# Residue replacements in a minibinder against a Chloroflexota aminotransferase

The target was an aminotransferase class III-fold pyridoxal phosphate-dependent enzyme from Chloroflexota, possibly a single domain of it.

Target sequence: MIVDKNIPALATETGAYFQGKLTALAEKHSFIEEVRGMGLLIAIQMNEEIAGATVTAALPEGLLINAVRPNMVRFMPPLNVTREEIDEAVAILDKVFTNINN

Starting binder: SERVKRLREIARYLLNKLVELSKEMDDYLRRAHPIYYSYLKGLFNKVKTEEDFKKLIELIQEIIRVFKEMSGIDDFDFEVDYN

Predicted starting complex, target first:
């Protein structure tokens, strides 16, 4: 039996898609220091204490996320999240981080 | 073997730590926890070799680290050095 951290029942492909989109976003926004996670358990570590501001700004755009530390937000996607919904979430974050820099 | 028995005990300890950590989780993480726990428990009941137990121990510790990080918890001690 092979022990593997790729757990099929946990939507690993969708999690990899989401983490990949966030990693690409990190190339654009230096706030994002690191993308962390396993499957759909995903967080971003930021290099400033802007997690609260990010959560507050994201909510009226339709994205519910959690500030687990002053410099870390955690996502809360359902198991059946679609790639289209992930694209939407990333677009909201892009807008939020662009506005914070202004 | 005695080595396998020791590694099984370590894996059991770590599974129990993952259950203990669930008491600190929010609603979202508590809904995810049974999925990860059930998968690990299934592996725990199936693996037989020293090599597979070592891999299982590392996977359980990784999953505990992930849940601990996602919960924002600093004071939770779990890691085991089995070498």
């Amino acid at each position: 039996m092979i022990v593997d951290k790729n757990i099929p029942a946990l939507a690993t492909e969708t999690g990899a898609y989401f983490q990949g989109k966030l990693t690409a976003l990190a190339e654009k926004h230096s706030f994002i220091e690191e993308v962390r996670g396993m499957g759909l358990l995903i967080a971003i570590q930021m290099n400033e204490e802007i997690a609260g501001a990010t959560v507050t700004a994201a909510l009226p755009e339709g994205l519910l996320i959690n500030a687990v530390r002053p410099n870390m937000v955690r996502f809360m996607p359902p198991l059946n999240v679609t790639r289209e919904e992930i694209d939407e979430a990333v677009a909201i974050l892009d807008k939020v981080f662009t506005n914070i820099n202004n | 073997s005695e080595r396998v028995k020791r590694l099984r005990e370590i894996a059991r300890y770590l599974l129990n730590k993952l259950v203990e950590l669930s008491k600190e989780m929010d609603d979202y993480l508590r809904r995810a926890h049974p999925i990860y726990y059930s998968y690990l428990k299934g592996l725990f009941n199936k693996v037989k070799t020293e090599e597979d137990f070592k891999k299982l121990i590392e996977l359980i510790q990784e999953i505990i680290r992930v849940f601990k990080e996602m919960s924002g918890i600093d004071d939770f001690d779990f890691e085991v050095d089995y070498n």

All structures and binding effects described here were predicted computationally, not measured.

## Round 1: E62K/E69D

In binder helix 3, Glu62 formed a salt bridge with target Lys5 and lay against Met38, while Glu69 only grazed target Arg36, Val68 and Met72. The variant scored above the starting design and became the reference.

Lys62 gave up the bridge but stayed against target Met38, and Asp69 paired with target Arg36. Binder Tyr36 lost its hydrogen bond to the target Met38 backbone. The shorter acid may have met the arginine better, although the replacements were not tested separately.

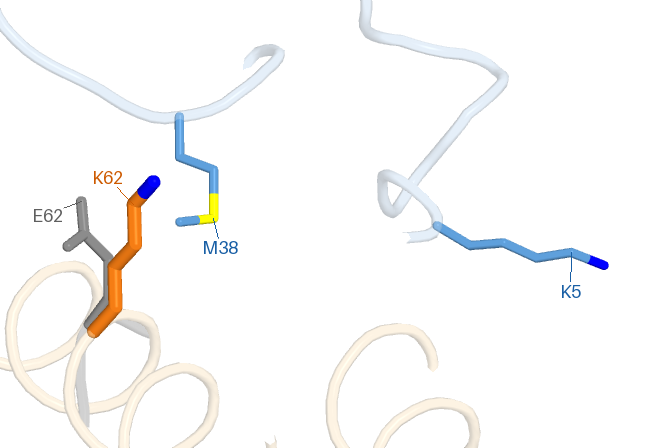
E62K with target Lys5 and Met38, showing the old side chain in gray, the new one in orange and target residues in blue. Each close-up shows one of several predicted models, with close polar atoms joined by dashes; the discussion ignores those that don't recur across predictions.

## Round 2: L29F/L56T

Binder Leu29, in helix 2, rested against target Arg74; Leu56, in helix 3, brushed target Val3. The modelled interaction became much weaker, and the reference was kept.

No reliable pose emerged. The rigid phenyl ring may have fitted poorly, or the small, polar threonine may have loosened the binder's own packing.

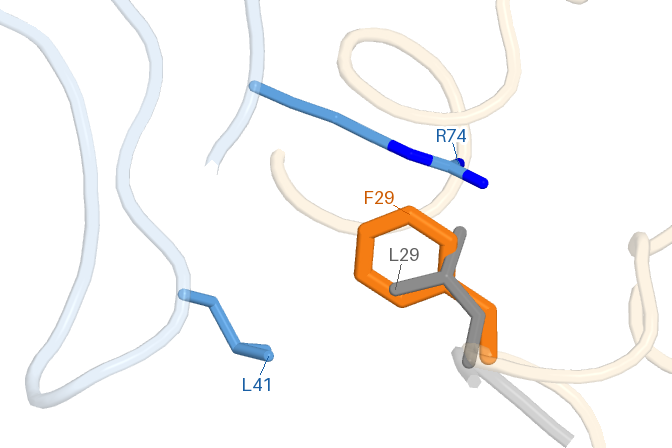
L29F with target Leu41 and Arg74.

## Round 3: Y39H/S71G

Tyr39, in binder helix 2, leaned on target Ile7, whereas Ser71, ending helix 3, had no persistent target contact. This pair strengthened the modelled interaction and was carried into the new reference.

His39 made no lasting contact, Gly71 lightly touched target Val68 and Arg74, and binder Tyr36 recovered its hydrogen bond to the target Met38 backbone. A smaller ring or a more flexible helix end could have let the binder settle better.

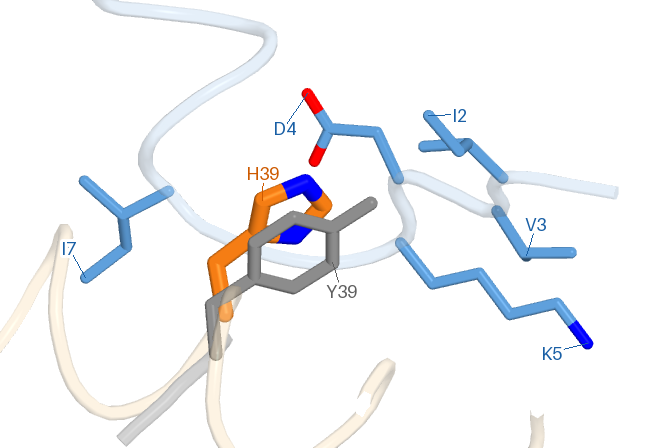
Y39H with target Ile2, Val3, Asp4, Lys5 and Ile7.

## Round 4: L29Y/D52W

Both replacements introduced aromatic rings: at binder Leu29, which contacted target Arg74, and at Asp52 in helix 3, which skimmed target Met1. The variant scored far below the reference and was dropped.

Its placement on the target was uncertain, so contacts could not explain the loss. Added bulk at either site was a possible cause.

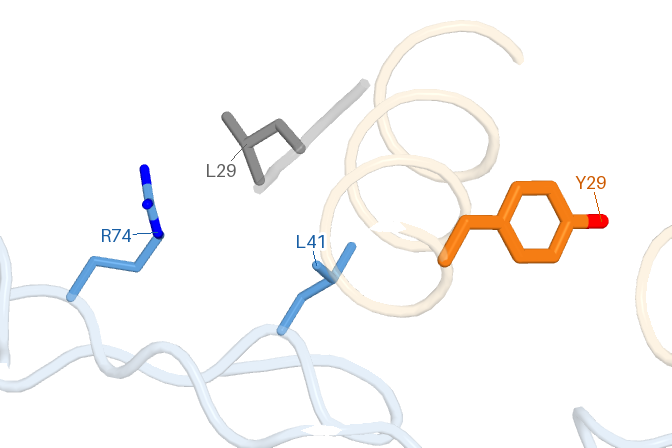
L29Y with target Leu41 and Arg74, the variant overlaid on the earlier design's pose.

## Round 5: Y28M/G72E

Binder Tyr28, in helix 2, lay against target Met76 and Pro77 and hydrogen-bonded to the Pro77 backbone. Binder loop residue Gly72 just reached target Val68 and Arg69. Predicted binding fell sharply, leaving the reference unchanged.

The complex could not be modelled with confidence. Methionine lacks tyrosine's ring and hydroxyl, and glutamate may have restricted a turn that needed glycine.

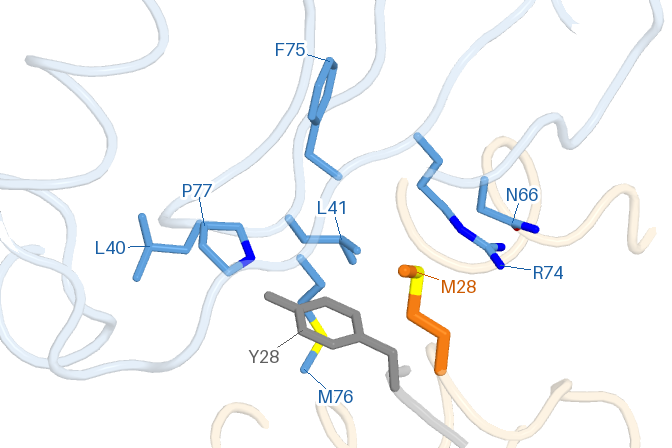
Y28M with target Leu40, Leu41, Asn66, Arg74, Phe75, Met76 and Pro77.

## Round 6: L43F/G72E

Leu43, in binder helix 2, made glancing contact with target Ile2 and Val3, as binder Gly72 did with target Val68 and Arg69. The pair scored well below the reference and was discarded.

Again there was no dependable pose. Sharing this result with round 5 cast suspicion on G72E, though the larger Phe43 could also have contributed.

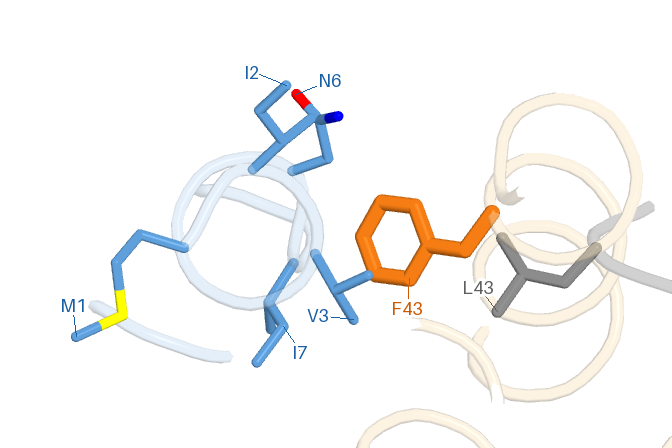
L43F with target Met1, Ile2, Val3, Asn6 and Ile7.

## Round 7: F67H/M70A

In binder helix 3, Phe67 contacted target Leu41. Met70 spread across target Leu41, Ile42, Ala43 and Arg74, and its backbone hydrogen-bonded to Arg74. A much weaker modelled interaction resulted, and the reference stood.

No trustworthy arrangement was found. A polar histidine and a short alanine probably left too little nonpolar surface to cover this target strand.

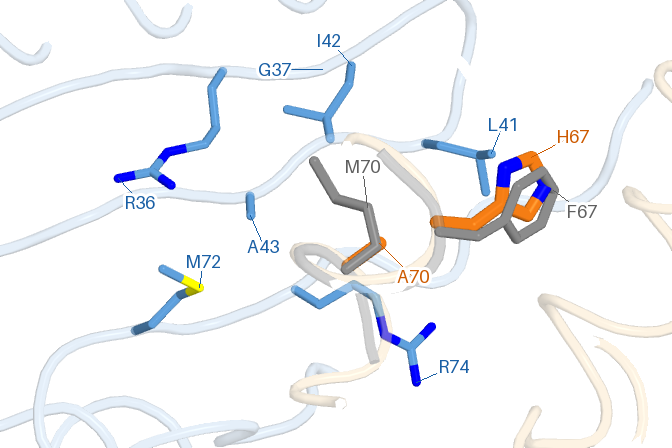
M70A and F67H with target Arg36, Gly37, Leu41, Ile42, Ala43, Met72 and Arg74.

## Round 8: L29F/L43R

Binder Leu29 sat against target Arg74, and binder Leu43 grazed target Ile2 and Val3. Scoring far below the reference, the variant was not retained.

Phe29 kept the contact with target Arg74 and added Leu41, while Arg43 had no stable target partner. The contacts did not account for so large a loss; the ring may have been too bulky, or the charge unsuited to a leucine site.

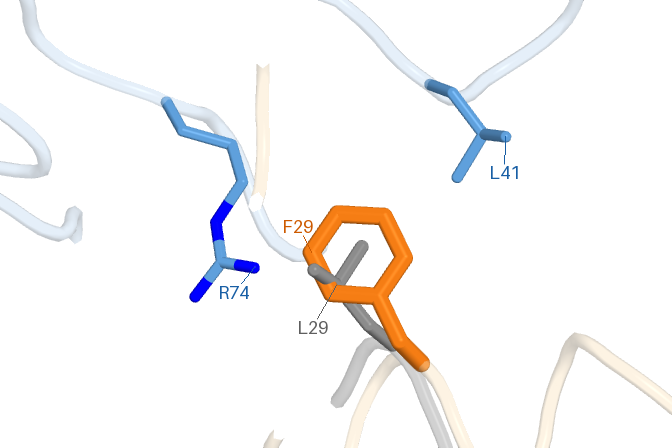
L29F with target Leu41 and Arg74.

## Round 9: D52Y/K62Y

Tyrosine replaced both binder Asp52, which marginally touched target Met1, and binder Lys62, which lay along target Met38. The modelled interaction weakened greatly, so neither was adopted.

Tyr52 had no consistent target contact, and Tyr62 still met target Met38. Binder Asp26 lost its hydrogen bond to target Asn66, suggesting that the rings shifted the binder without gaining new partners.

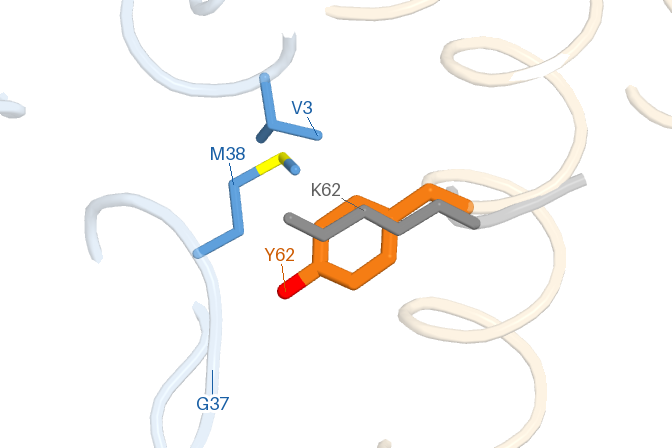
K62Y with target Val3, Gly37 and Met38.

## Round 10: Y36S/D52E

Tyr36, in binder helix 2, covered target Met38 and Leu41 and hydrogen-bonded to the Met38 backbone. Binder Asp52 brushed target Met1. The reference stayed, as this variant scored far below it.

Ser36 lost steady contact, and Glu52 only skimmed target Met1, Ile2 and Val3. Binder Tyr28 gained target Leu41 and binder Leu43 gained target Asn6, but binder Asp26 and Leu29 lost their respective links to target Asn66 and Arg74. Serine was probably too short to replace the ring, letting the interface rearrange.

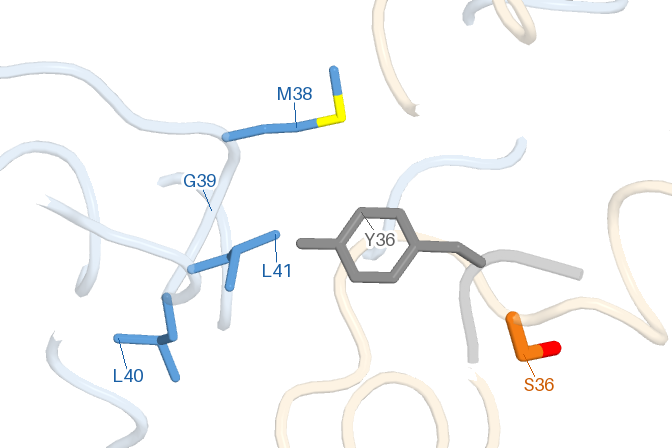
Y36S with target Met38, Gly39, Leu40 and Leu41.

## Round 11: Y28H/V66A

Binder Tyr28 engaged target Met76 and Pro77, including the Pro77 backbone; Val66, in binder helix 3, contacted target Met38 and Leu41. Predicted binding was much weaker, and the pair was set aside.

His28 retained only target Met76, and Ala66 only target Met38. Both smaller side chains appeared to fall short of their former partners.

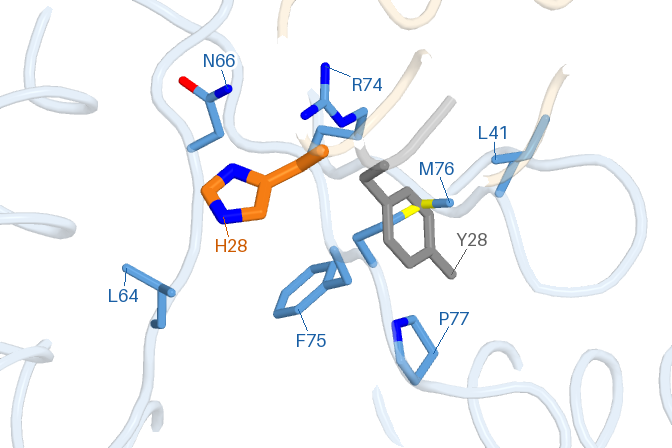
Y28H with target Leu41, Leu64, Asn66, Arg74, Phe75, Met76 and Pro77.

## Round 12: R30K/D69E

Arg30, in binder helix 2, had no regular target contact, while binder Asp69 formed the salt bridge with target Arg36. The variant scored below the reference and did not replace it.

Lys30 likewise stayed clear of the target, and Glu69 lost the bridge, merely grazing target Arg36, Val68 and Met72. New contacts of binder Leu59 with target Ile7 and binder Met70 with target Arg36 did not compensate. With round 1, this suggested that aspartate's length suited the site, although R30K could have contributed.

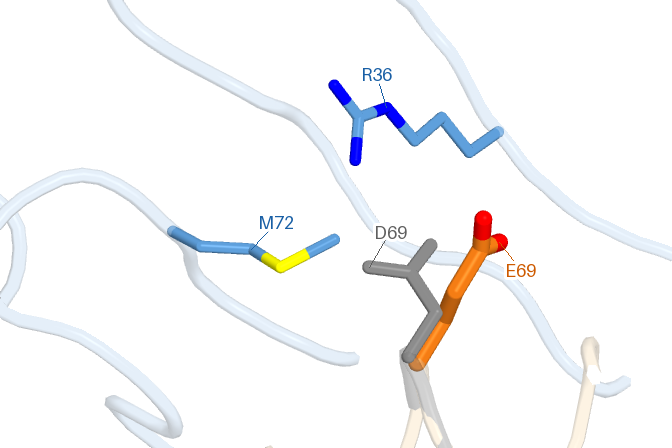
D69E with target Arg36 and Met72.

## Round 13: L29G/D74E

Binder Leu29 contacted target Arg74, and binder loop residue Asp74 formed a salt bridge with target Arg69. The modelled interaction was far weaker than that of the reference, which was kept.

The pose was unresolved. Glycine removed the packing side chain and may have destabilized helix 2, while the longer acid may have misplaced its charge.

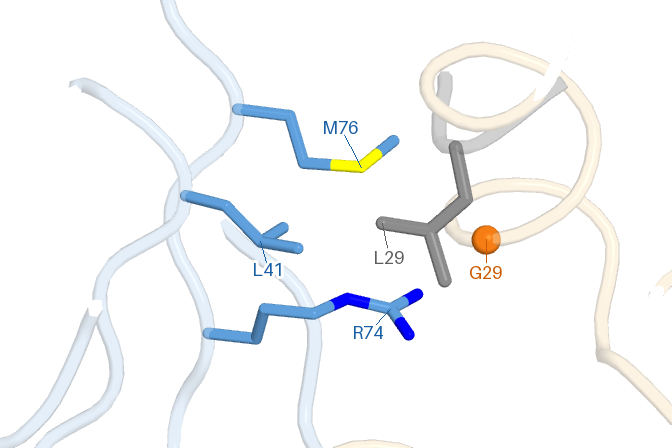
L29G with target Leu41, Arg74 and Met76.

## Round 14: Y28I/F67M

Two binder rings were replaced: Tyr28, which held target Met76 and Pro77, and Phe67, which met target Leu41. The result scored far below the reference and was rejected.

Ile28 reached only target Met76, while Met67 remained on target Leu41. Binder Asp26 and Tyr36 lost their hydrogen bonds to the target, and binder Leu29 left target Arg74. Hydrophobicity alone seemed insufficient without the rings' shape or the tyrosine hydroxyl.

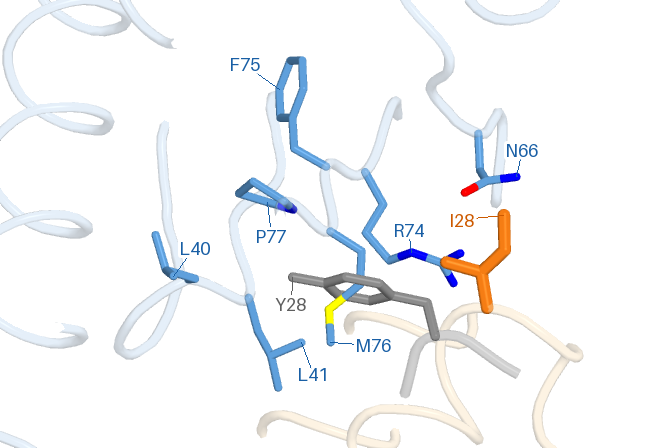
Y28I with target Leu40, Leu41, Asn66, Arg74, Phe75, Met76 and Pro77.

## Round 15: L29M/M70L

Binder Leu29 and Met70 both touched target Arg74, with Met70 also spanning target Leu41, Ile42 and Ala43. Exchanging their side chains greatly weakened the modelled interaction, and the reference held.

Met29 added target Leu41, and Leu70 added target Met72 while keeping the earlier contacts and backbone hydrogen bond. The contacts left the decline unexplained; a subtler mismatch of shape was possible.

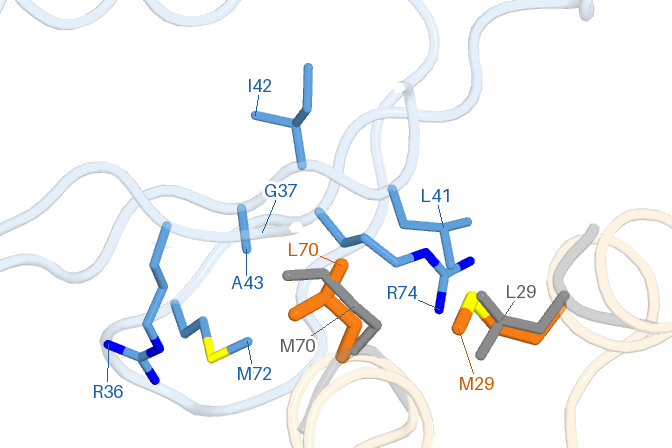
M70L and L29M with target Arg36, Gly37, Leu41, Ile42, Ala43, Met72 and Arg74.

## Round 16: Y28H/F67L

Binder Tyr28 lay on target Met76 and Pro77, bonding to the latter's backbone, and binder Phe67 lay on target Leu41. This variant scored far below the reference and was not kept.

His28 instead hydrogen-bonded to target Asn66, displacing binder Asp26 as its partner, and Leu67 scarcely reached target Leu41. Binder Leu29 moved from target Arg74 to Leu41, binder Met70 gained target Arg36, and binder Tyr36 lost its hydrogen bond. The smaller residues probably let the interface slip.

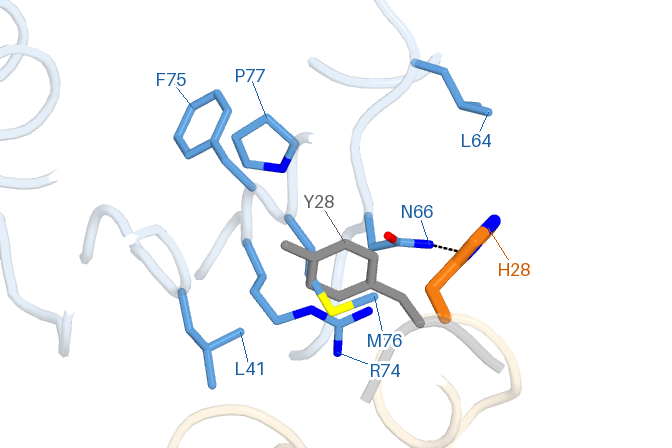
Y28H with target Leu41, Leu64, Asn66, Arg74, Phe75, Met76 and Pro77.

## Final design and interface preferences

The best design was the round 3 reference, carrying Y39H/E62K/E69D/S71G. It scored far above the starting design, with a confidently predicted interface.

Final binder: SERVKRLREIARYLLNKLVELSKEMDDYLRRAHPIYYSHLKGLFNKVKTEEDFKKLIELIQKIIRVFKDMGGIDDFDFEVDYN

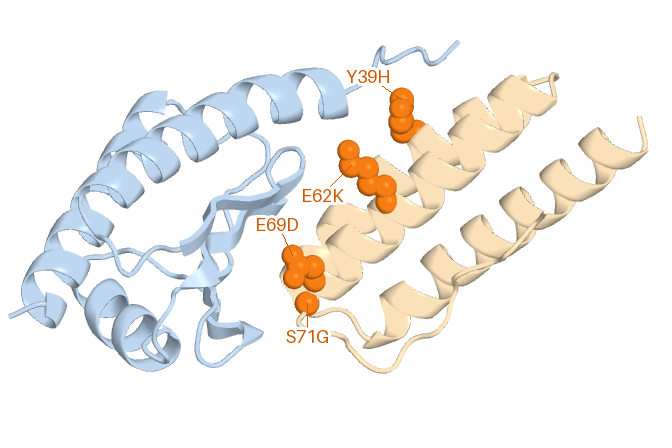
The final complex, with the target in pale blue, the binder in pale orange and side chains differing from the start as orange spheres.

The predictions favored nonpolar cover over target Met38 and Leu41, supplied by binder Tyr36, Ile63, Val66, Phe67 and Met70, with Lys62 alongside. Tyrosine suited binder positions 28 and 36, where it combined packing with hydrogen bonds to the target backbone at Pro77 and Met38, respectively. Binder Leu29 and Met70 fitted against target Arg74. Short acids met the target's arginines: binder Asp26 with Arg74 (also bonding to Asn66), Asp69 with Arg36, and Asp74 with Arg69.

The predictions disfavored variants that shrank the binder's Tyr28, Tyr36, Val66 or Phe67, replaced its Leu29 or Met70 even conservatively, or lengthened its Asp69 or Asp74. Changes at lightly engaged binder Leu43, Asp52, Leu56 and Gly72 also accompanied losses, and extra contacts did not ensure stronger predicted binding. Because every round paired replacements, these preferences for individual positions remained inferences.